# Reworking a nanobody paratope against a PhzF-family protein

The target is a phenazine biosynthesis protein of the PhzF family, from Bacillota; the chain used here may be one domain of it. The binder is a nanobody. Every structure and every binding outcome below is the output of a structure prediction model, not a laboratory measurement.

Target sequence: MSYYVIDAFTDTKFGGNPAGVVINENLDEEFMQKFAEEVRFSETAFIKKIDSKNFDIKFFTPTAYVELCGHATIASFQALFDSGAIEDNNTYFMKTLAGTLAVEVN

Starting nanobody sequence: QVQLVESGGGLVRPGGSLRLSCAASGSTDGIFAMGWYRQAPGKQRELVARIFTNGIREYADSVKGRFTISRDNAKNAVYLQMNSLKPEDTAVYYCNAEQYGYGYRSYWGQGTQVTVSS

Structure prediction before any mutation:
């Protein structure tokens, strides 16, 4: 299980809003919600790699499972990039509660 | 304290094109994402396309390859080029901006109607 803390807003004064990113295949949603509650980031993303181009992503606040989250979206892609799971100049597909999104990484 | 103004909607025949524009004004520091959502009658509002300051672009699967989102950072403006339009693209299109500063904020425009009909 890989866990990342990503602060995508390093250009703002006094830091940003870090998000948790968990890359794991074996967590149920009850655990995901409790984990998000305990770490207390604004959002936490849980990513499951389906294959080289396809990922399942779930977003949680400390209190709720949410459809989309811009802050945690940036953090998720940064963590995937840092781990080597994605590369620049590629298109990936993210299954979310809001549907499947085609994501272009430049 | 961010105001979003959309333009470029209208009536177009199937297969046609439109270009939507959205300009952000006011306290725009900290905007990290801008994009477009749409809502057809009787349906939930859905993400169409979103562009992030780090260059990542997201598209709903139904518009991938037909729609292109772009951003002019100097103008705090986002554009949606919509090609090969279909009747199912008919909706009110809303500009959205997401901002982080003293906390997270999300702002919405008033919407612009796009109608695709023969």

Residues are numbered sequentially along each chain, so nanobody positions do not follow an antibody numbering scheme.

In the starting model, the nanobody's CDR2 lies along a target strand. The backbones of its Arg57, Tyr59 and Asp61 hydrogen-bond with the backbones of target Glu104, Ala102 and Thr100. Between them, binder Glu58 packs on target Val103. Nearby, binder Ile56 meets target Phe77, Phe52 rests on Gly70, Thr73 and Ile74, and framework residues Leu47 and Lys64 add contacts around the same strand. From CDR1, Phe32 covers target Phe9, Gly70 and His71. From CDR3, the Glu98 side chain hydrogen-bonds to the backbone of target Gly70, while Tyr100 packs on Phe9, Gly16 and Asn17 and hydrogen-bonds to the Gly16 backbone.

Each candidate below is compared with the parent sequence, meaning the best design reached so far.

## Arg50Pro/Glu98Met

What happens when Arg50 in CDR2 becomes proline and Glu98 in CDR3 becomes methionine?

Predicted affinity is much lower, and the parent sequence stays as it was. Arg50 made only slight contact with target Leu68, Cys69, Gly70 and Thr73, whereas the Glu98 side chain held the Gly70 backbone by a hydrogen bond. Neither replacement is placed reliably. Methionine cannot offer glutamate's charged, hydrogen-bonding group, which may be part of the cost, but the two substitutions are not separated.

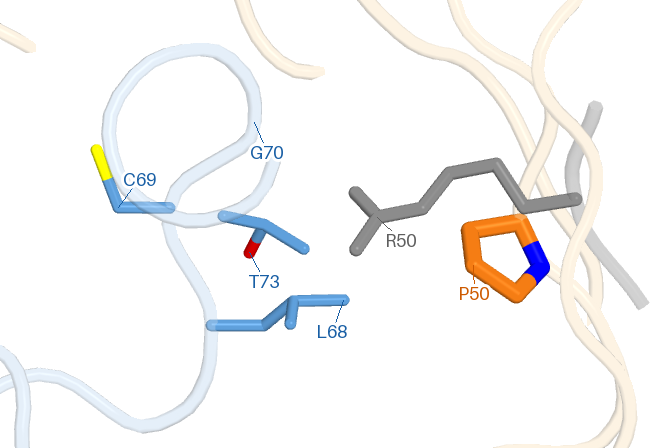
Close-up of Arg50Pro near target Leu68, Cys69, Gly70 and Thr73, with the old side chain in gray, the new one in orange and target residues in blue. The close-ups each come from a single predicted structure, whose polar contacts are dashed; the discussion ignores those that don't recur across predictions.

## Ile56Met/Glu58Leu

Two CDR2 positions change together, Ile56 to methionine and Glu58 to leucine. Does the target strand side accept them?

The candidate outperforms the parent sequence in silico, and both substitutions are carried forward. Ile56 touched only target Phe77; Met56 reaches Thr73, Ile74, Phe77 and Val103. Glu58 packed on Val103 alone; Leu58 adds Thr73 and Met94. The likely reason is that uncharged, flexible side chains suit this largely hydrophobic surface better, though the pair shares the credit.

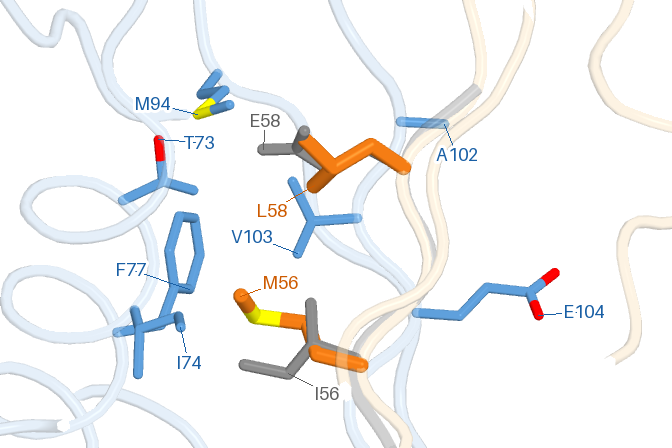
Close-up of Ile56Met and Glu58Leu beside target Thr73, Ile74, Phe77, Met94 and Val103.

## Phe32Tyr/Ser106Glu

How much does it matter if Phe32 in CDR1 gains a hydroxyl, as tyrosine, while Ser106 in CDR3 becomes glutamate?

Computed binding is about level, so neither substitution is kept. Tyr32 packs on the same target residues as Phe32 did in this parent: Phe9, Gly70, His71 and Ile74. Position 106 has no lasting target contact before or after. Presumably the aromatic ring does the work at position 32, with the hydroxyl making little difference.

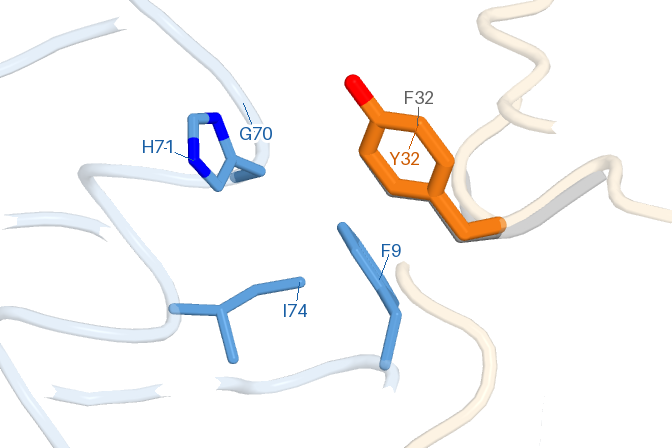
Close-up of Phe32Tyr near target Phe9, Gly70, His71 and Ile74.

## Met56Leu/Leu58Gln

Now the two recently changed positions are altered again: Met56 to leucine and Leu58 to glutamine. Is a shorter hydrophobic side chain next to a polar one as good?

The modelled interaction gets weaker, and Met56 and Leu58 remain. Leu56 keeps target Phe77 and gains Val105, but gives up Thr73, Ile74 and Val103. Gln58 holds on to Val103 and loses Thr73 and Met94. Binder Leu47 picks up Leu68, evidently without making good the difference. Glutamine's polar end is probably a poor match for Met94 and Val103, though Met56Leu may contribute too.

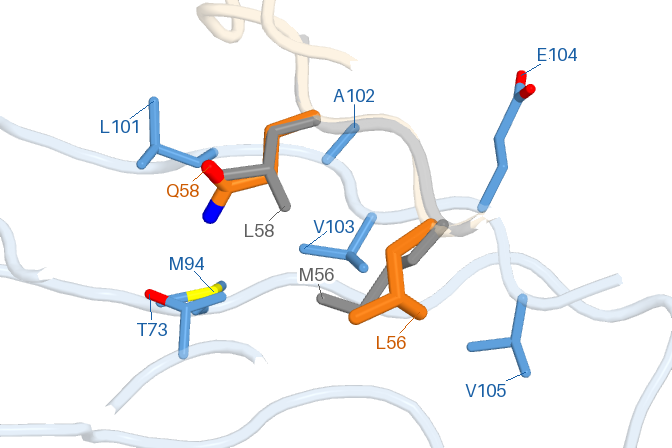
Close-up of Met56Leu and Leu58Gln near target Thr73, Met94, Val103 and Val105.

## Gly55Lys/Met56His

What if the CDR2 turn takes on lysine at Gly55 and histidine at Met56?

Computed binding goes down sharply, and the parent sequence is unchanged. In the parent, the Gly55 backbone hydrogen-bonds to target Asn106, and Met56 packs on Thr73, Ile74, Phe77 and Val103. The model gives no dependable position for either new residue. One plausible factor is the bulk that lysine adds where glycine had no side chain; the histidine could be equally to blame.

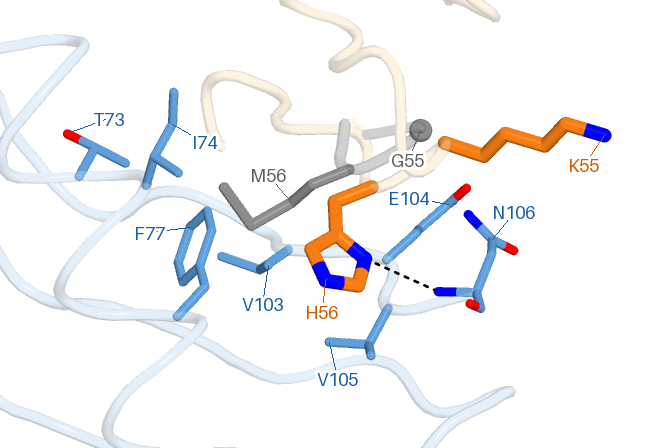
Close-up of Gly55Lys and Met56His near target Phe77, Val103 and Asn106.

## Phe32Pro/Leu58Phe/Tyr59Leu/Glu98Ile

Four positions across all three CDRs change at once: Phe32 to proline, Leu58 to phenylalanine, Tyr59 to leucine and Glu98 to isoleucine. Can the interface absorb this?

The candidate underperforms by a wide margin in silico, and nothing is carried forward. Phe32 had packed on target Phe9, Gly70, His71 and Ile74, Leu58 on Thr73, Met94 and Val103, and Tyr59 on Glu104 while pairing with the Ala102 backbone. Glu98 only grazed Gly70 in this parent. None of the four new residues settles convincingly. Losing two aromatic rings may be costly, but the blame cannot be divided.

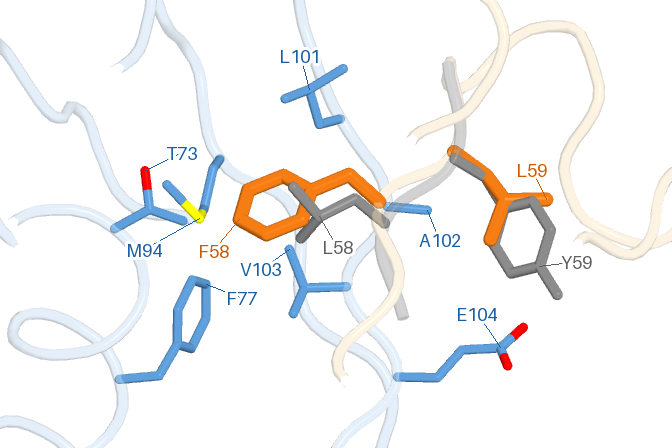
Close-up of Leu58Phe and Tyr59Leu near target Thr73, Met94, Ala102, Val103 and Glu104.

## Met56Leu/Leu58Gln/Gly101Thr/Tyr102Glu

The earlier CDR2 pair returns, this time with Gly101 changed to threonine and Tyr102 to glutamate in CDR3. Does the company alter the result?

Predicted affinity is lower again, and the parent sequence stands. Leu56 once more swaps target Thr73, Ile74 and Val103 for Val105 while keeping Phe77. Gln58 makes only light contact along Thr73, Met94 and the Leu101 to Val103 stretch. Leu47 again gains Leu68. In CDR3, Gly101's faint touch on Phe14 disappears, while Glu102 packs on Phe14 as Tyr102 did. The polar glutamine again looks ill-suited to its surroundings, and the CDR3 changes bring no evident rescue.

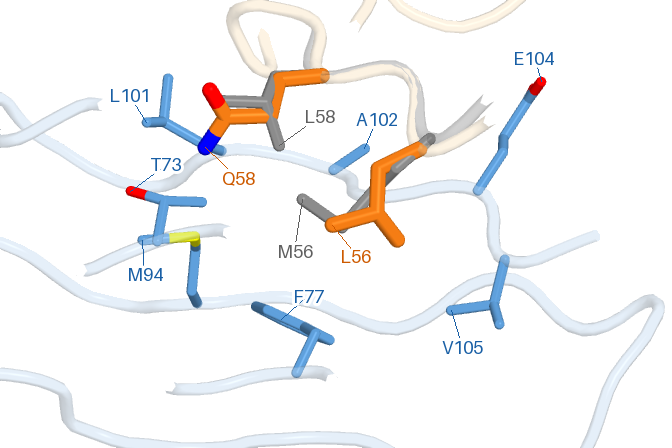
Close-up of Met56Leu and Leu58Gln near target Phe77, Met94, Ala102 and Val105.

## Gly101Tyr/Tyr102Ile

Suppose only the CDR3 tip changes, with Gly101 becoming tyrosine and Tyr102 isoleucine. What then?

There is little to separate the candidate from its parent in computed binding, and neither substitution is adopted. Gly101 had brushed target Phe14 and Tyr102 had packed on it; both contacts vanish. The simplest inference is that contact with Phe14 adds little to the predicted interaction.

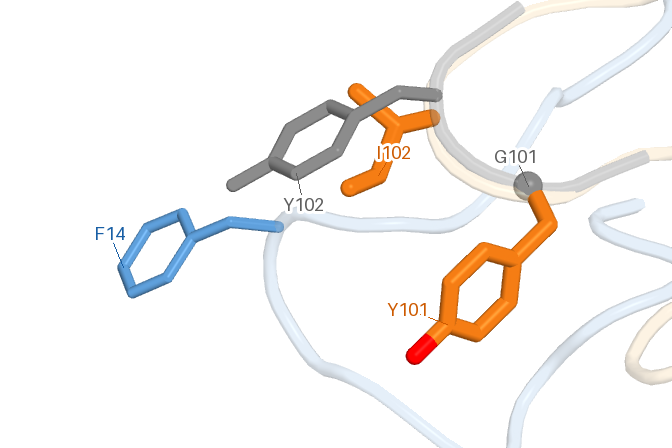
Close-up of Gly101Tyr and Tyr102Ile near target Phe14.

## Arg50Phe/Phe52Trp

Would larger aromatic surface in CDR2 help, with phenylalanine at Arg50 and tryptophan at Phe52?

The modelled interaction gets weaker, and the parent sequence is retained. The whole pose shifts. Phe50 now packs on target Ile74, and Trp52 covers Ile74 and Phe77 but leaves Gly70 and Thr73. Leu58 gains Phe77 and Leu101, and Glu98 gains Ile74. Against that, Phe32 loses Gly70 and His71, and Leu47 loses Leu101. The added bulk probably forces the binder to resettle, at the expense of contacts elsewhere.

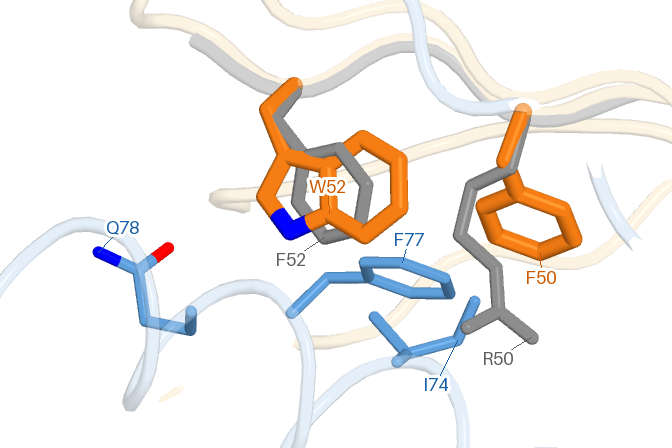
Close-up of Phe52Trp and Arg50Phe near target Ile74, Phe77 and Gln78, with the old binder laid onto the new pose.

## Tyr100Met/Tyr104Ile/Arg105Glu/Ser106Glu

Four CDR3 residues change together: Tyr100 to methionine, Tyr104 to isoleucine, and both Arg105 and Ser106 to glutamate. How does the loop fare?

Predicted affinity is higher, and all four substitutions join the parent sequence. Tyr100 had packed on target Phe9, Gly16 and Asn17 and hydrogen-bonded to the Gly16 backbone. Met100 gives up Gly16 but keeps Phe9 and Asn17 and adds His71. Ile104 also packs on His71, where Tyr104 had no lasting contact. Positions 105 and 106 stay clear of steady contact. The new hydrophobic cover over His71 may account for the gain, but the four are never tested apart.

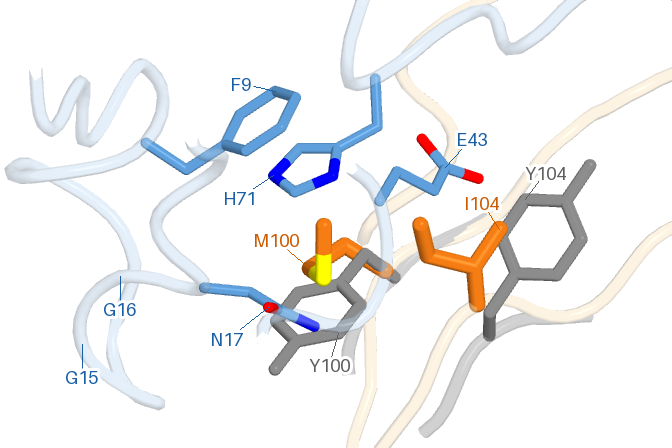
Close-up of Tyr100Met and Tyr104Ile near target Phe9, Gly16, Asn17 and His71.

## Ala33Gly/Tyr59Phe

Here each change is small: Ala33 in CDR1 loses its methyl group as glycine, and Tyr59 in CDR2 loses its hydroxyl as phenylalanine. Do such trims register?

Computed binding goes up, and both substitutions are carried forward. Position 33 has no lasting target contact either way. Phe59 keeps the backbone pairing with target Ala102 and the packing on Glu104. Elsewhere, the Glu98 side chain again hydrogen-bonds to the Gly70 backbone, while Phe52 loses Thr73 and Asp61 loses its backbone bond with Thr100. These mixed contact changes do not clearly explain the improvement.

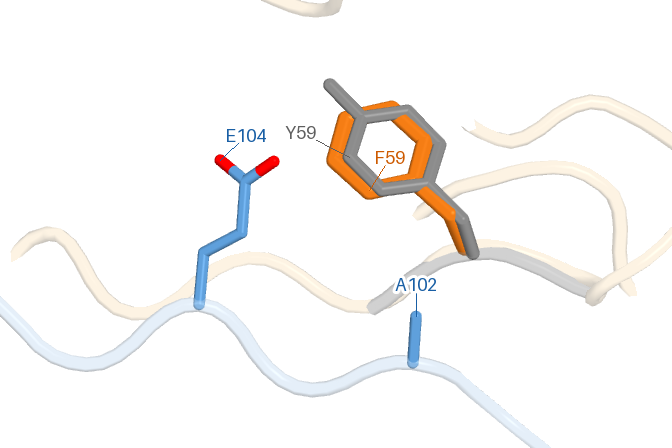
Close-up of Tyr59Phe near target Ala102 and Glu104.

## Leu58Gly/Gly101Leu

What if a side chain is removed from CDR2 and one added to CDR3, by changing Leu58 to glycine and Gly101 to leucine?

The candidate falls far behind its parent in silico, and neither change is kept. Leu58 had packed on target Thr73, Met94 and Val103, while Gly101 only brushed Phe14 and Asn17. Neither replacement has a trustworthy position in the model. Glycine has no side chain to cover that hydrophobic surface, a likely cause, though Gly101Leu is not excluded.

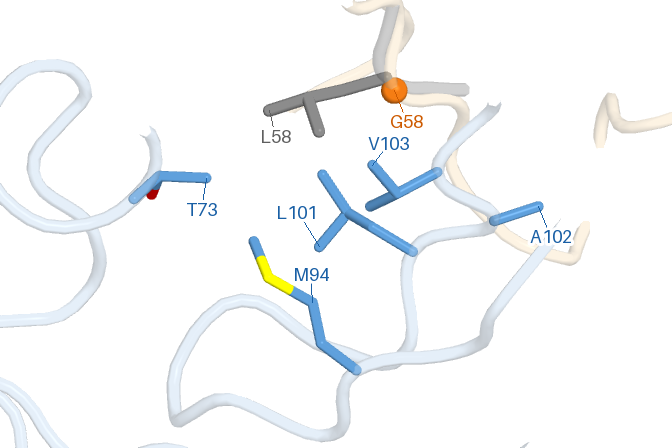
Close-up of Leu58Gly near target Thr73, Met94 and Val103.

## Phe32Ile/Gly55Phe/Arg57Asn/Glu98Asp

Can four positions take these relatives and replacements together: isoleucine at Phe32, phenylalanine at Gly55, asparagine at Arg57 and aspartate at Glu98?

Predicted affinity is much lower, so the parent sequence remains. Ile32 keeps target Phe9 and His71 but loses Gly70 and Ile74. The backbone at position 55 still hydrogen-bonds to Asn106. Asn57 retains its backbone pairing with Glu104 and adds a hydrogen bond. Asp98, however, merely grazes Gly70, where Glu98 had hydrogen-bonded, and Met100 loses His71. Aspartate's shorter side chain may fail to reach, but it is one change among four.

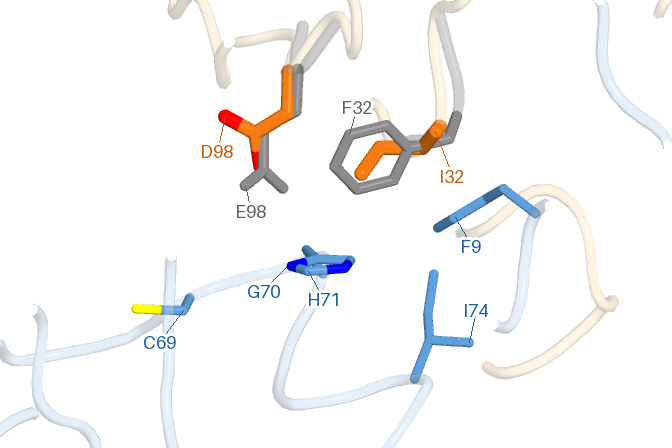
Close-up of Phe32Ile and Glu98Asp near target Phe9, Gly70, His71 and Ile74.

## Phe59Tyr/Gly101Thr

Does it matter if Phe59 regains its hydroxyl, as tyrosine, while Gly101 becomes threonine?

The modelled interaction is essentially unchanged, and the parent keeps Phe59 and Gly101. Tyr59 makes the same backbone pairing with target Ala102 and the same packing on Glu104. Thr101 still brushes Phe14 but no longer Asn17. Asp61 regains its backbone bond with Thr100, and Lys64 packs on Glu104. The shared aromatic ring probably matters more than the hydroxyl, which leaves the earlier gain with Ala33Gly/Tyr59Phe hard to credit to Phe59 alone.

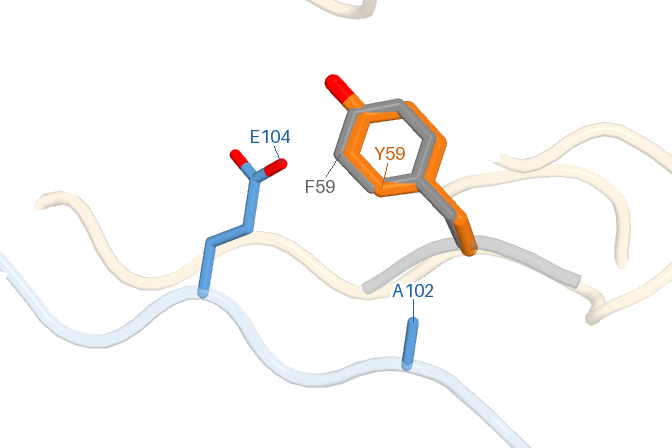
Close-up of Phe59Tyr near target Ala102 and Glu104.

## Gly55Leu/Leu58Lys

How does CDR2 respond to leucine at Gly55 and lysine at Leu58?

Computed binding drops steeply, and both changes are left behind. Gly55 had used its backbone to hydrogen-bond to target Asn106, and Leu58 had packed on Thr73, Met94 and Val103. Neither new residue is confidently located. Lysine's charge is probably unwelcome beside Met94 and Val103, although the leucine at position 55 may do harm as well.

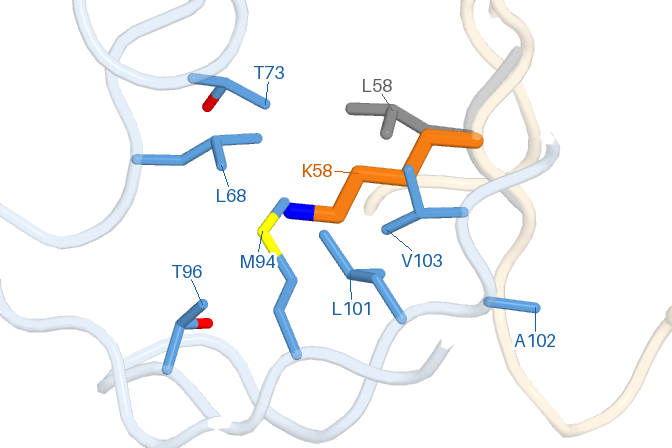
Close-up of Leu58Lys near target Thr73, Met94 and Val103, with the variant laid onto the earlier design's pose.

## Met56Gly/Phe59Ile

Are the side chains at 56 and 59 needed, or will glycine and isoleucine serve?

The candidate does far worse than its parent in silico, and Met56 and Phe59 stay. Met56 had packed on target Thr73, Ile74, Phe77 and Val103; Phe59 had packed on Glu104 beside its backbone pairing with Ala102. The model finds no reliable placement for either replacement. Glycine leaves nothing to cover four target residues, a probable part of the loss, with the missing ring at 59 as another candidate cause.

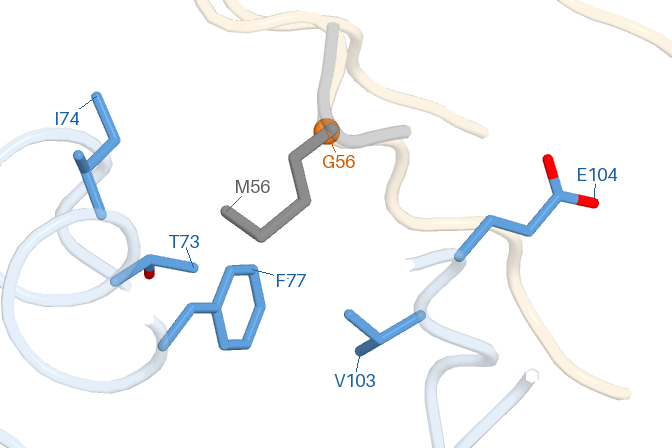
Close-up of Met56Gly near target Thr73, Ile74, Phe77 and Val103.

## Arg57His/Phe59Gln

Both residues here pair with the target strand through their backbones. What follows when Arg57 becomes histidine and Phe59 glutamine?

Predicted affinity is lower, and the parent sequence is kept. Both backbone pairings survive, with target Glu104 and Ala102. His57 also packs on Glu104, but Gln59 no longer does. The loss of the aromatic ring at 59 is the likelier cause, given that position 57 keeps its pairing and gains a contact.

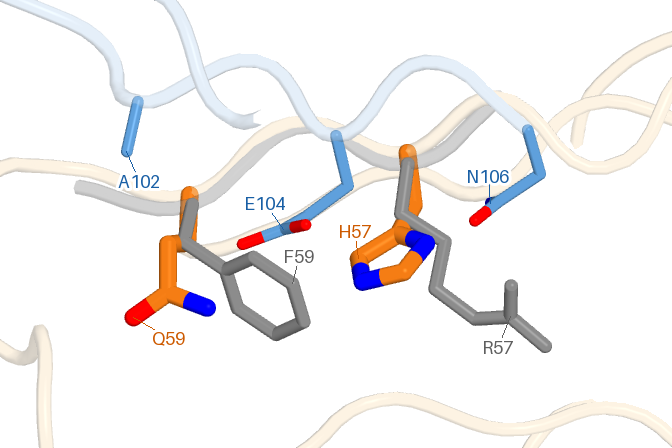
Close-up of Arg57His and Phe59Gln near target Ala102, Glu104 and Asn106.

## Arg57Asn/Phe59Lys

Target Glu104 is negatively charged. Can asparagine at Arg57 and lysine at Phe59 make use of that?

The candidate underperforms in silico, and neither substitution is carried forward. On paper the contacts look richer: Asn57 keeps its backbone pairing and also hydrogen-bonds to and packs on Glu104, Lys59 forms a salt bridge with Glu104 while still pairing with Ala102, and Leu58 gains Leu68. The listed contacts therefore do not explain the drop. It may be that a charge at 59 does not replace the aromatic ring.

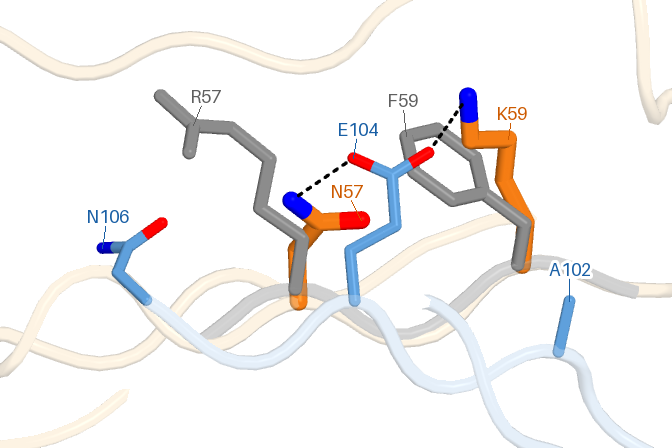
Close-up of Arg57Asn and Phe59Lys near target Ala102, Glu104 and Asn106.

## Arg57Met/Tyr102Gln

Finally, what if Arg57 becomes methionine and Tyr102 glutamine?

Computed binding barely moves, and the parent sequence is left as it is. Met57 keeps the backbone pairing with target Glu104 and packs on it too, as does Lys64. Gln102 brushes Asn17 just as Tyr102 did. Apparently neither original side chain is essential to the prediction.

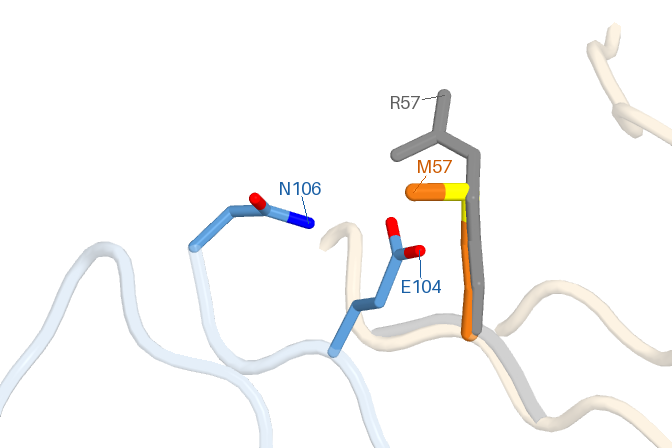
Close-up of Arg57Met near target Glu104 and Asn106.

## The design that results

The overall best is the candidate that introduced Ala33Gly/Tyr59Phe. Relative to the start it also carries Ile56Met, Glu58Leu, Tyr100Met, Tyr104Ile, Arg105Glu and Ser106Glu. Its predicted affinity is far higher than the starting design's, although the model is only moderately confident in the interface.

Final nanobody sequence: QVQLVESGGGLVRPGGSLRLSCAASGSTDGIFGMGWYRQAPGKQRELVARIFTNGMRLFADSVKGRFTISRDNAKNAVYLQMNSLKPEDTAVYYCNAEQMGYGIEEYWGQGTQVTVSS

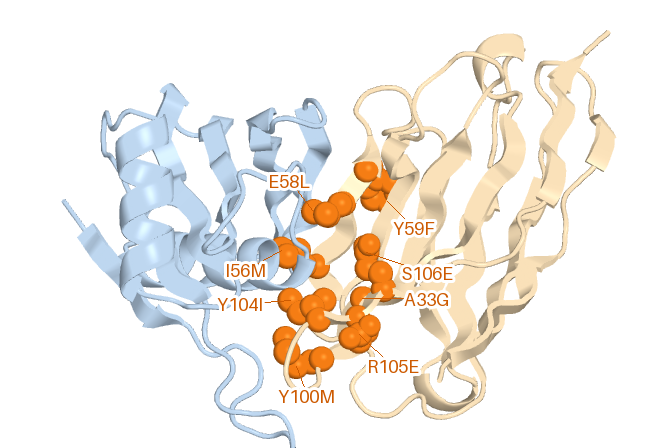
The whole final complex, with the target in pale blue, the binder in pale orange and the side chains that differ from the start as orange spheres.

## What this target wants from a binder

The predictions favor a CDR2 that pairs with the target strand around Ala102 and Glu104 and fills the neighbouring hydrophobic surface. Position 56 favors methionine, reaching Thr73, Ile74, Phe77 and Val103; leucine, histidine and glycine all appeared in weaker candidates. Position 58 favors leucine against Thr73, Met94 and Val103. Glutamine, lysine, glycine and even phenylalanine accompanied losses there, so being hydrophobic may not be enough. Each of these verdicts comes from combined changes.

Position 59 favors an aromatic ring. Phenylalanine and tyrosine score alike, while glutamine, lysine, isoleucine and leucine all came with losses. At position 57 the backbone pairing persists wherever the model shows it, and methionine is tolerated, so the side chain seems less critical. Gly55 is best left alone: lysine, leucine and phenylalanine each coincided with a large drop, always alongside other changes.

Around Gly70 and His71, position 32 favors phenylalanine or tyrosine, and proline and isoleucine are poor prospects. Position 98 favors glutamate, whose side chain can hydrogen-bond to the Gly70 backbone; methionine, isoleucine and aspartate all appeared in much weaker candidates. Methionine at 100 and isoleucine at 104 look useful against His71, but only as part of a group. Phe52 and Arg50 are safer kept than enlarged together.

The CDR3 tip is more forgiving. Position 102 accepts isoleucine or glutamine, and position 101 accepts tyrosine or threonine, without a clear change in the prediction. The things to avoid are polar or charged groups at 56 and 58, loss of the ring at 32 or 59, and added bulk at 55.